Editing a minibinder against an archaeal PPC domain-containing protein

The target, a PPC domain-containing protein from Archaea: MASLDQGSDLLEGVSSVAASFGITCGVFSAIGALSFAEIAFYDQSAHIYRNRLMEEPVELISCQGNISSRGEKPFVHAHVSLAGRDYRVYGGHLVRGSVFAAEVHLRDLGKAHLVRMPDFATGLHLWADEP

The starting minibinder, 65 residues long: LRFKDEPYEGWIEDDDGRLVHVMLPIPNVEAAEELGVSEDELYVYIKAAYQGRRPFLDVLKENLQ

The site consists mostly of target strands. Binder strand 2 pairs with target Y49 and N51 through backbone hydrogen bonds, helix 1 lies against target R70 and G123 to H125, helix 2 meets target I48 and R50, and helix 3 reaches target A46 and F120. All structures and binding outcomes here are computed predictions, not measurements. Each variant is made from the working design, the best so far, and compared with it.

Problem. Summarise the predicted binding consequence of P25S/I26A.

Solution. Binding is predicted to be essentially unaltered. Loop residue P25 packs against target Y42, H47 and Y49, whereas serine hydrogen-bonds to the target G123 backbone. In helix 1, alanine largely gives up the contact of I26 with target R70 and H125, while binder P27 gains target P118. Gains may offset losses, and neither edit is kept.

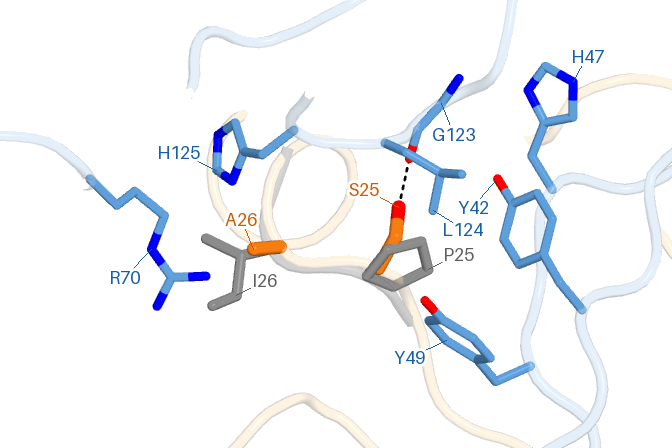
P25S/I26A near target Y42, H47, Y49, R70, G123 and H125, with old side chains gray, new ones orange and target residues blue. Here and below, any dashes link polar atoms that lie close in one sampled model; only those that persist from model to model count as bonds in the text.

Problem. How is D5E/L24M modelled to bind compared with the working design?

Solution. It is modelled to bind more weakly. Loop residue D5 forms salt bridges with target R70 and K73, and L24 in strand 2 only grazes target H47 and I48. Glutamate keeps the charge but adds length, which might disturb those bridges. With no reliable pose, neither edit can be singled out.

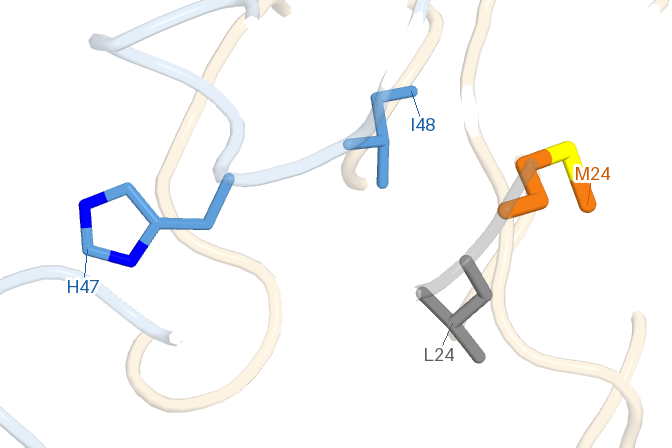
L24M overlaid on the earlier pose, beside target H47 and I48.

Problem. Briefly, what is the expected effect of I46E?

Solution. It is expected to diminish binding. I46 in helix 2 rests on target I48. The variant cannot be placed confidently, but a carboxylate is probably a poor partner for that nonpolar side chain.

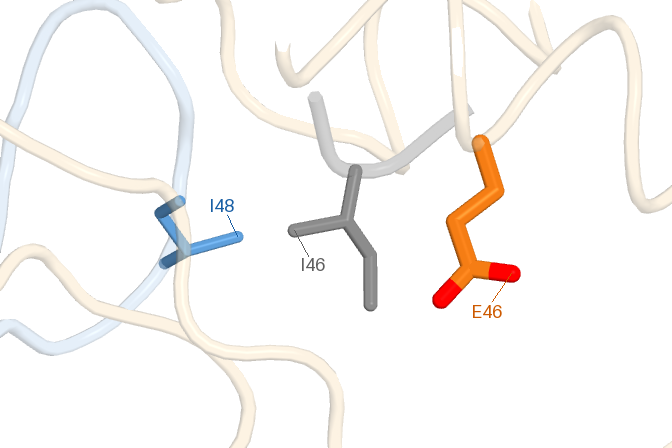
I46E overlaid on the earlier pose, beside target I48.

Problem. Does P55A/D58E qualify as a predicted gain?

Solution. It does not; predicted binding goes down. Loop residue P55 sits against target H47, while D58 in helix 3 has no lasting target contact. Losing proline could loosen the loop, though the pose is uncertain and the edits are not separated.

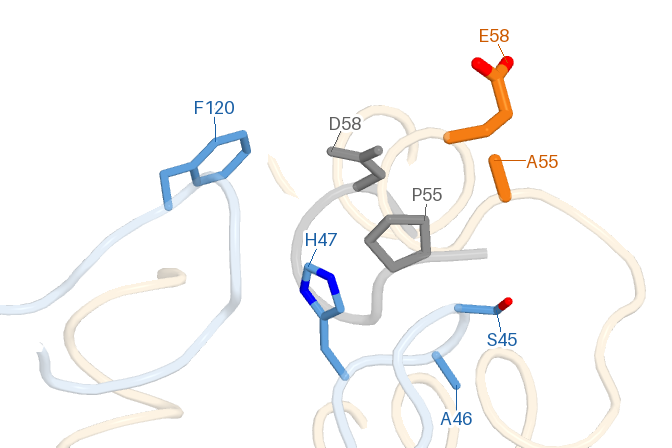
P55A/D58E overlaid on the earlier pose, near target S45, A46, H47 and F120.

Problem. Is N28L/I46M an improvement over the working design?

Solution. Yes, a predicted improvement. In helix 1, N28 hydrogen-bonds to the target H47 backbone; leucine instead packs against target H47 and G123. M46 keeps the contact with target I48, and binder P25 loses target H47. Added nonpolar packing may outweigh the lost hydrogen bond, but the credit belongs to the pair. Both edits enter the working design.

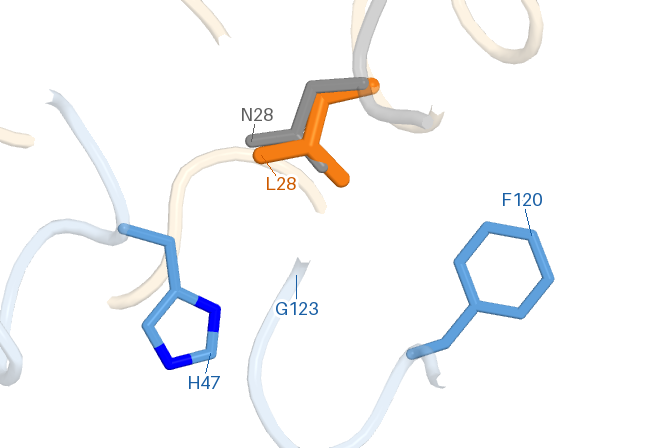
N28L among target H47, F120 and G123.

Problem. Which way does computed affinity move with A49W?

Solution. Computed affinity falls sharply. A49 in helix 2 just brushes target A46 and I48. No dependable pose emerges, and a likely reason is that the large indole ring has no room there.

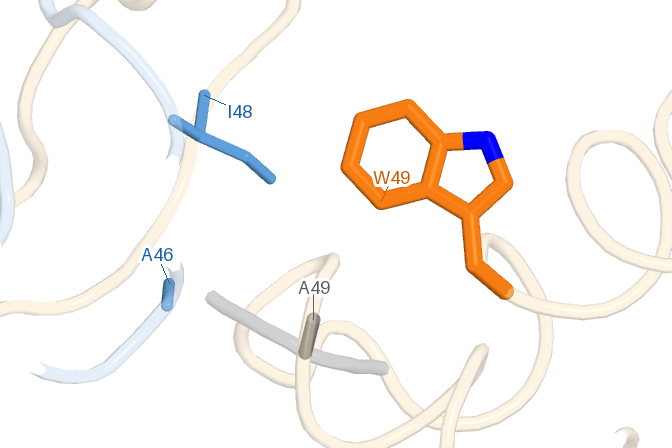
A49W overlaid on the earlier pose, beside target A46 and I48.

Problem. Summarise what P27L/A31M does to modelled binding.

Solution. Modelled binding is greatly reduced. In helix 1, P27 lies against target L124 and H125, and A31 skims target F120. Both replacements are larger and may crowd this face, although the new contacts cannot be established.

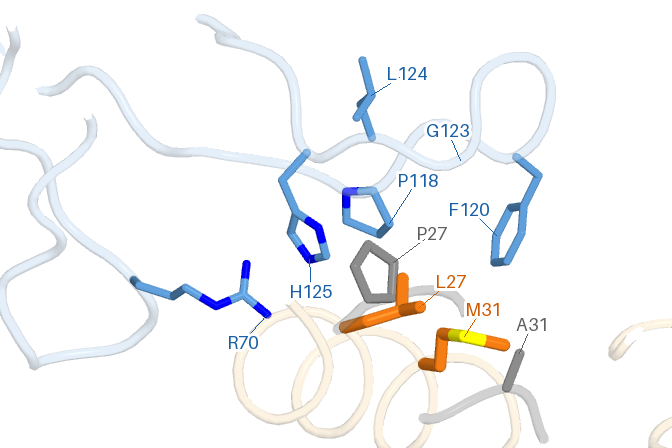
P27L/A31M near target P118, F120, L124 and H125.

Problem. Describe how M46G binds relative to the working design.

Solution. It is predicted to bind far more weakly. Glycine removes the side chain that covers target I48 and also tends to destabilise helices. Either could explain the loss, and the pose is unresolved. Taken with I46E, this suggests that binder position 46 needs nonpolar bulk.

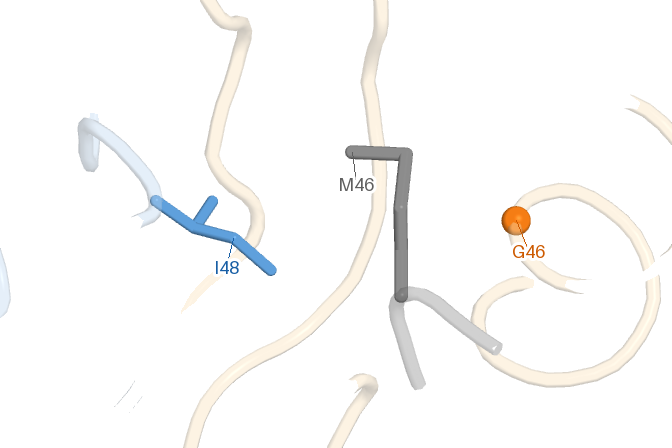
M46G overlaid on the earlier pose, beside target I48.

Problem. In short, what should be expected of L28F/Y50L?

Solution. It is expected to have little effect. F28 retains the contacts of leucine with target H47 and G123 and adds target F120. In helix 2, Y50 hydrogen-bonds to target R50, whereas L50 packs on target A46 and I48. Binder P25 also regains target H47. The extra packing may merely repay the lost bond, and the working design stands.

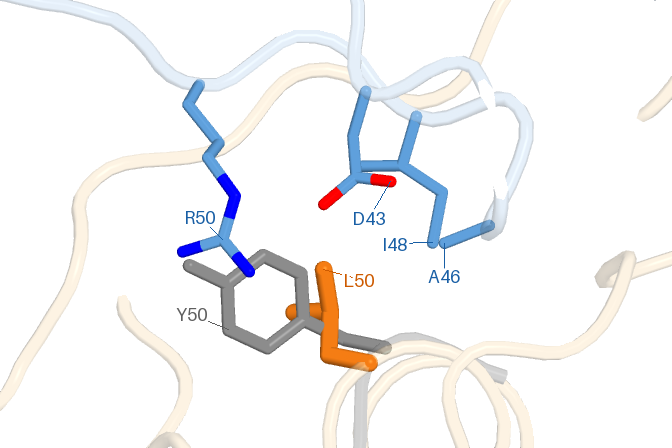
Y50L among target D43, A46, I48 and R50.

Problem. If only predicted gains are worth making, does P27A qualify?

Solution. It qualifies; predicted binding goes up. Proline contacts target L124 and H125, and alanine contacts target P118 and H125. Binder D5 gains a salt bridge to target R70, and binder P25 gains packing with target Y42 and L124. The small side chain may let this region settle more snugly. P27A is carried forward.

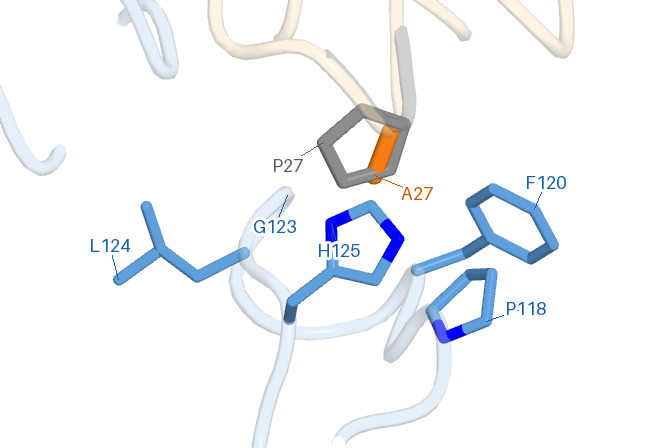
P27A near target P118, L124 and H125.

Problem. Does H21A/A27L improve on the working design?

Solution. No, it is predicted to be a long step backward. H21 in strand 2 hydrogen-bonds to target E38 and both packs and pairs backbones with target N51. Alanine cannot make the side-chain bond, and leucine adds bulk where A27 meets target P118 and H125. The pose is unreliable, and either edit could be responsible.

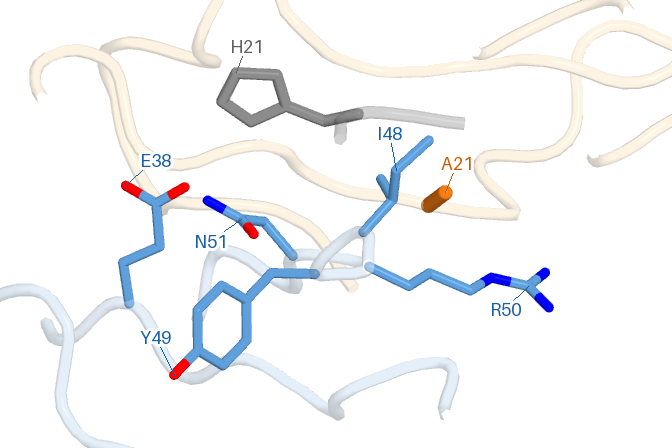
H21A overlaid on the earlier pose, near target E38 and N51.

Problem. In which direction does E9Q/L24I shift affinity?

Solution. Downward, in the prediction. E9 in strand 1 forms a salt bridge with target R96 but sits near the like-charged target E38. Glutamine removes both interactions and only grazes target E38 and N51, while I24 loses leucine's light touch on target H47 and I48. The bridge may be worth more than the repulsion costs, though L24I could contribute.

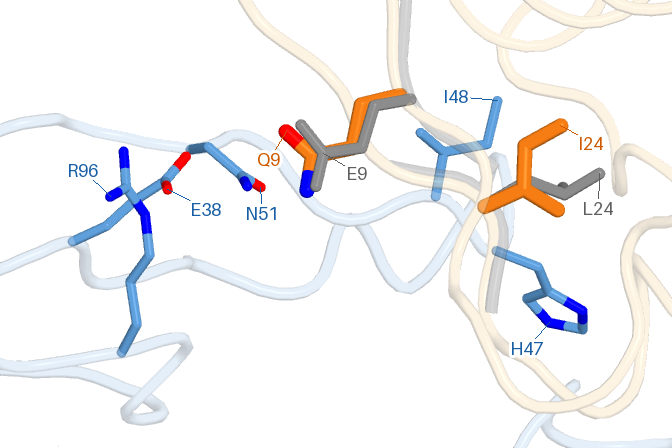
E9Q/L24I with target E38, H47, I48, N51 and R96.

Problem. Summarise the computed effect of H21F/E30D.

Solution. Computed binding is much reduced. Phenylalanine keeps a ring but cannot reproduce the hydrogen bond from H21 to target E38. E30 in helix 1 scarcely reaches target H125, and aspartate is less suited to helices. Without a trustworthy pose, both explanations remain open.

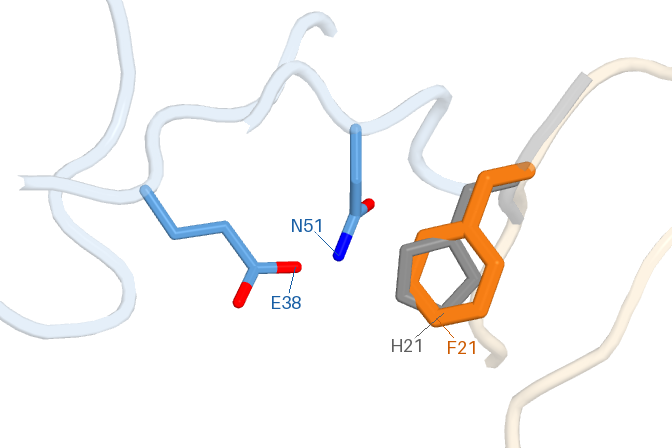
H21F beside target E38 and N51.

Problem. How does W11T/E30L bind compared with the working design?

Solution. It is modelled to bind more tightly. Position 11 in strand 1 has no steady target contact with either residue, and position 30 swaps a faint contact with target H125 for one with target R70. The contacts do not explain the gain. Threonine suits strands and leucine suits helices, so the binder's fold may benefit. Both edits are kept.

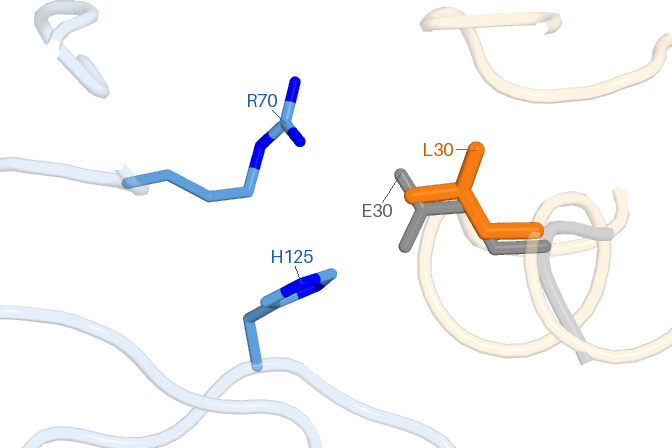
E30L near target R70 and H125.

Problem. What effect is expected from L24M/I26L?

Solution. It is expected to diminish binding greatly. M24 packs on target I48, which leucine only grazes, and L26 meets target R70 and H125 just as isoleucine does. Binder P55 loses target H47, but these changes hardly account for so large a drop.

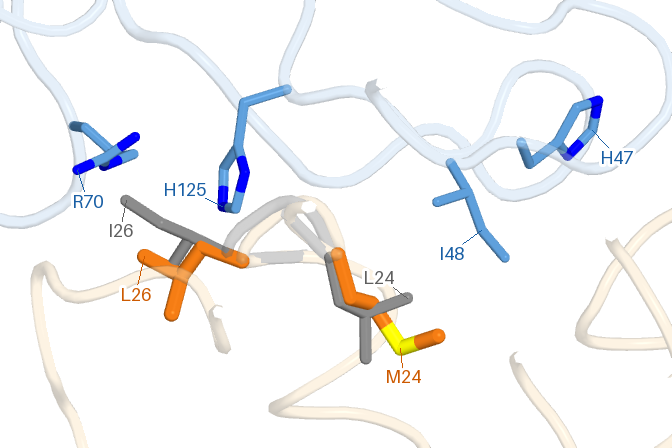
L24M/I26L with target H47, I48, R70 and H125.

Problem. Would D5L make a shortlist of predicted gains?

Solution. It would not; predicted binding drops steeply. Leucine cannot form the salt bridges of D5 with target R70 and K73, and only skims R70. Binder I26 also loses target R70, and binder P55 loses target H47. The aspartate appears to anchor more than its own loop.

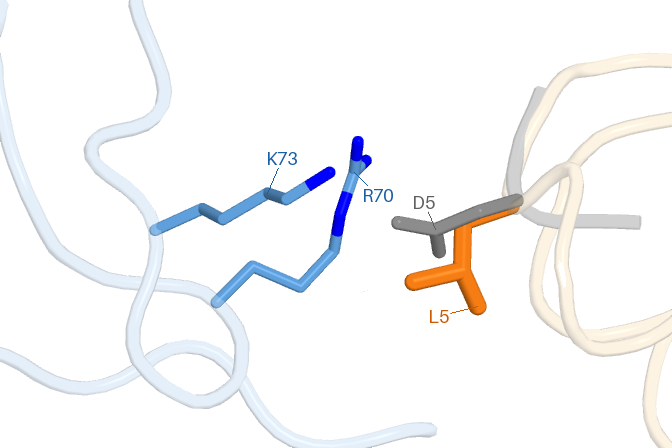
D5L beside target R70 and K73.

Problem. Is G10A/L19K an improvement?

Solution. No, it is predicted to be about on par. These positions, in strands 1 and 2, hold no steady target contact before or after. Binder A27 picks up target L124 without evident benefit, and neither edit is kept.

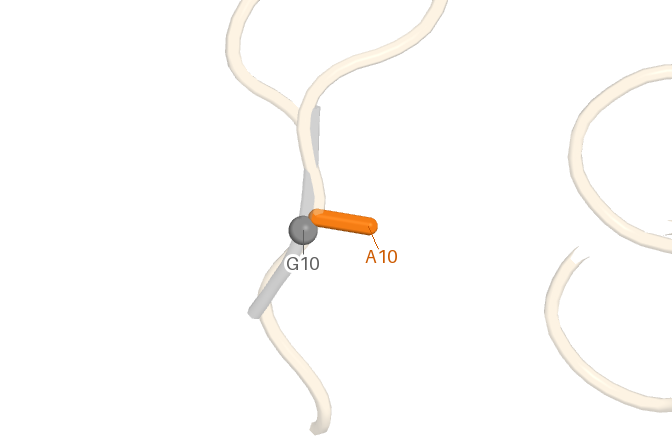
G10A, with no target residue close enough to draw.

Problem. Which way does affinity go with L35Y/Q51N?

Solution. Predicted affinity moves upward. Neither position 35 in helix 1 nor position 51 in helix 2 has a lasting target contact in either form, so the contacts offer no explanation. Both edits are carried forward.

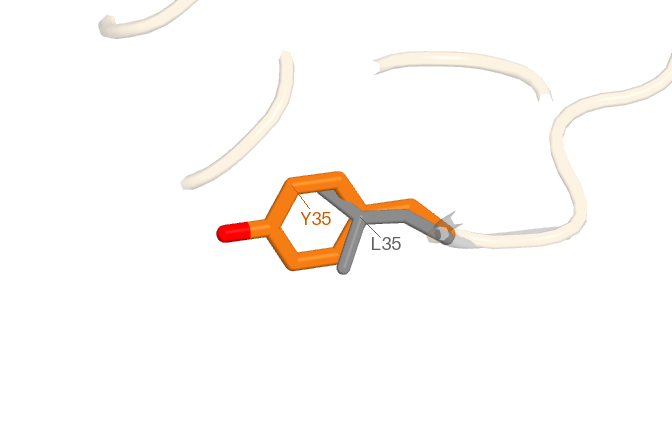
L35Y, with no target residue near enough to draw.

The best design overall carries W11T/P27A/N28L/E30L/L35Y/I46M/Q51N. It is predicted to bind far better than the start, with a confidently modelled interface.

Its sequence: LRFKDEPYEGTIEDDDGRLVHVMLPIALVLAAEEYGVSEDELYVYMKAAYNGRRPFLDVLKENLQ

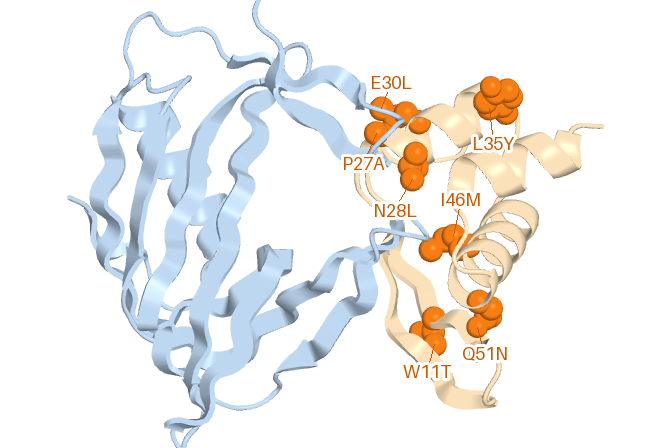
The final complex, with the target pale blue, the binder pale orange and the side chains that differ from the start as orange spheres.

For this target, the predictions favor a binder strand whose H21 and M23 pair with the backbone of target N51 and Y49, and a further backbone bond from binder F56 to target A46. They favor aspartate at binder position 5, facing target R70 and K73, and, less certainly, glutamate at 9, facing target R96.

The favored packing uses a sizeable nonpolar residue at binder 46 against target I48, a small one at 27 against target P118, L124 and H125, and leucine or perhaps phenylalanine at 28 against target H47, F120 and G123. Binder V22, P25, I26, A31, P55 and L57 add further packing.

The predictions disfavor glutamate or glycine at binder 46, tryptophan at 49 and leucine at 5. Leucine at 27 and replacements of H21 or L24 also call for caution: every variant carrying one is predicted to bind more weakly, though always alongside another edit.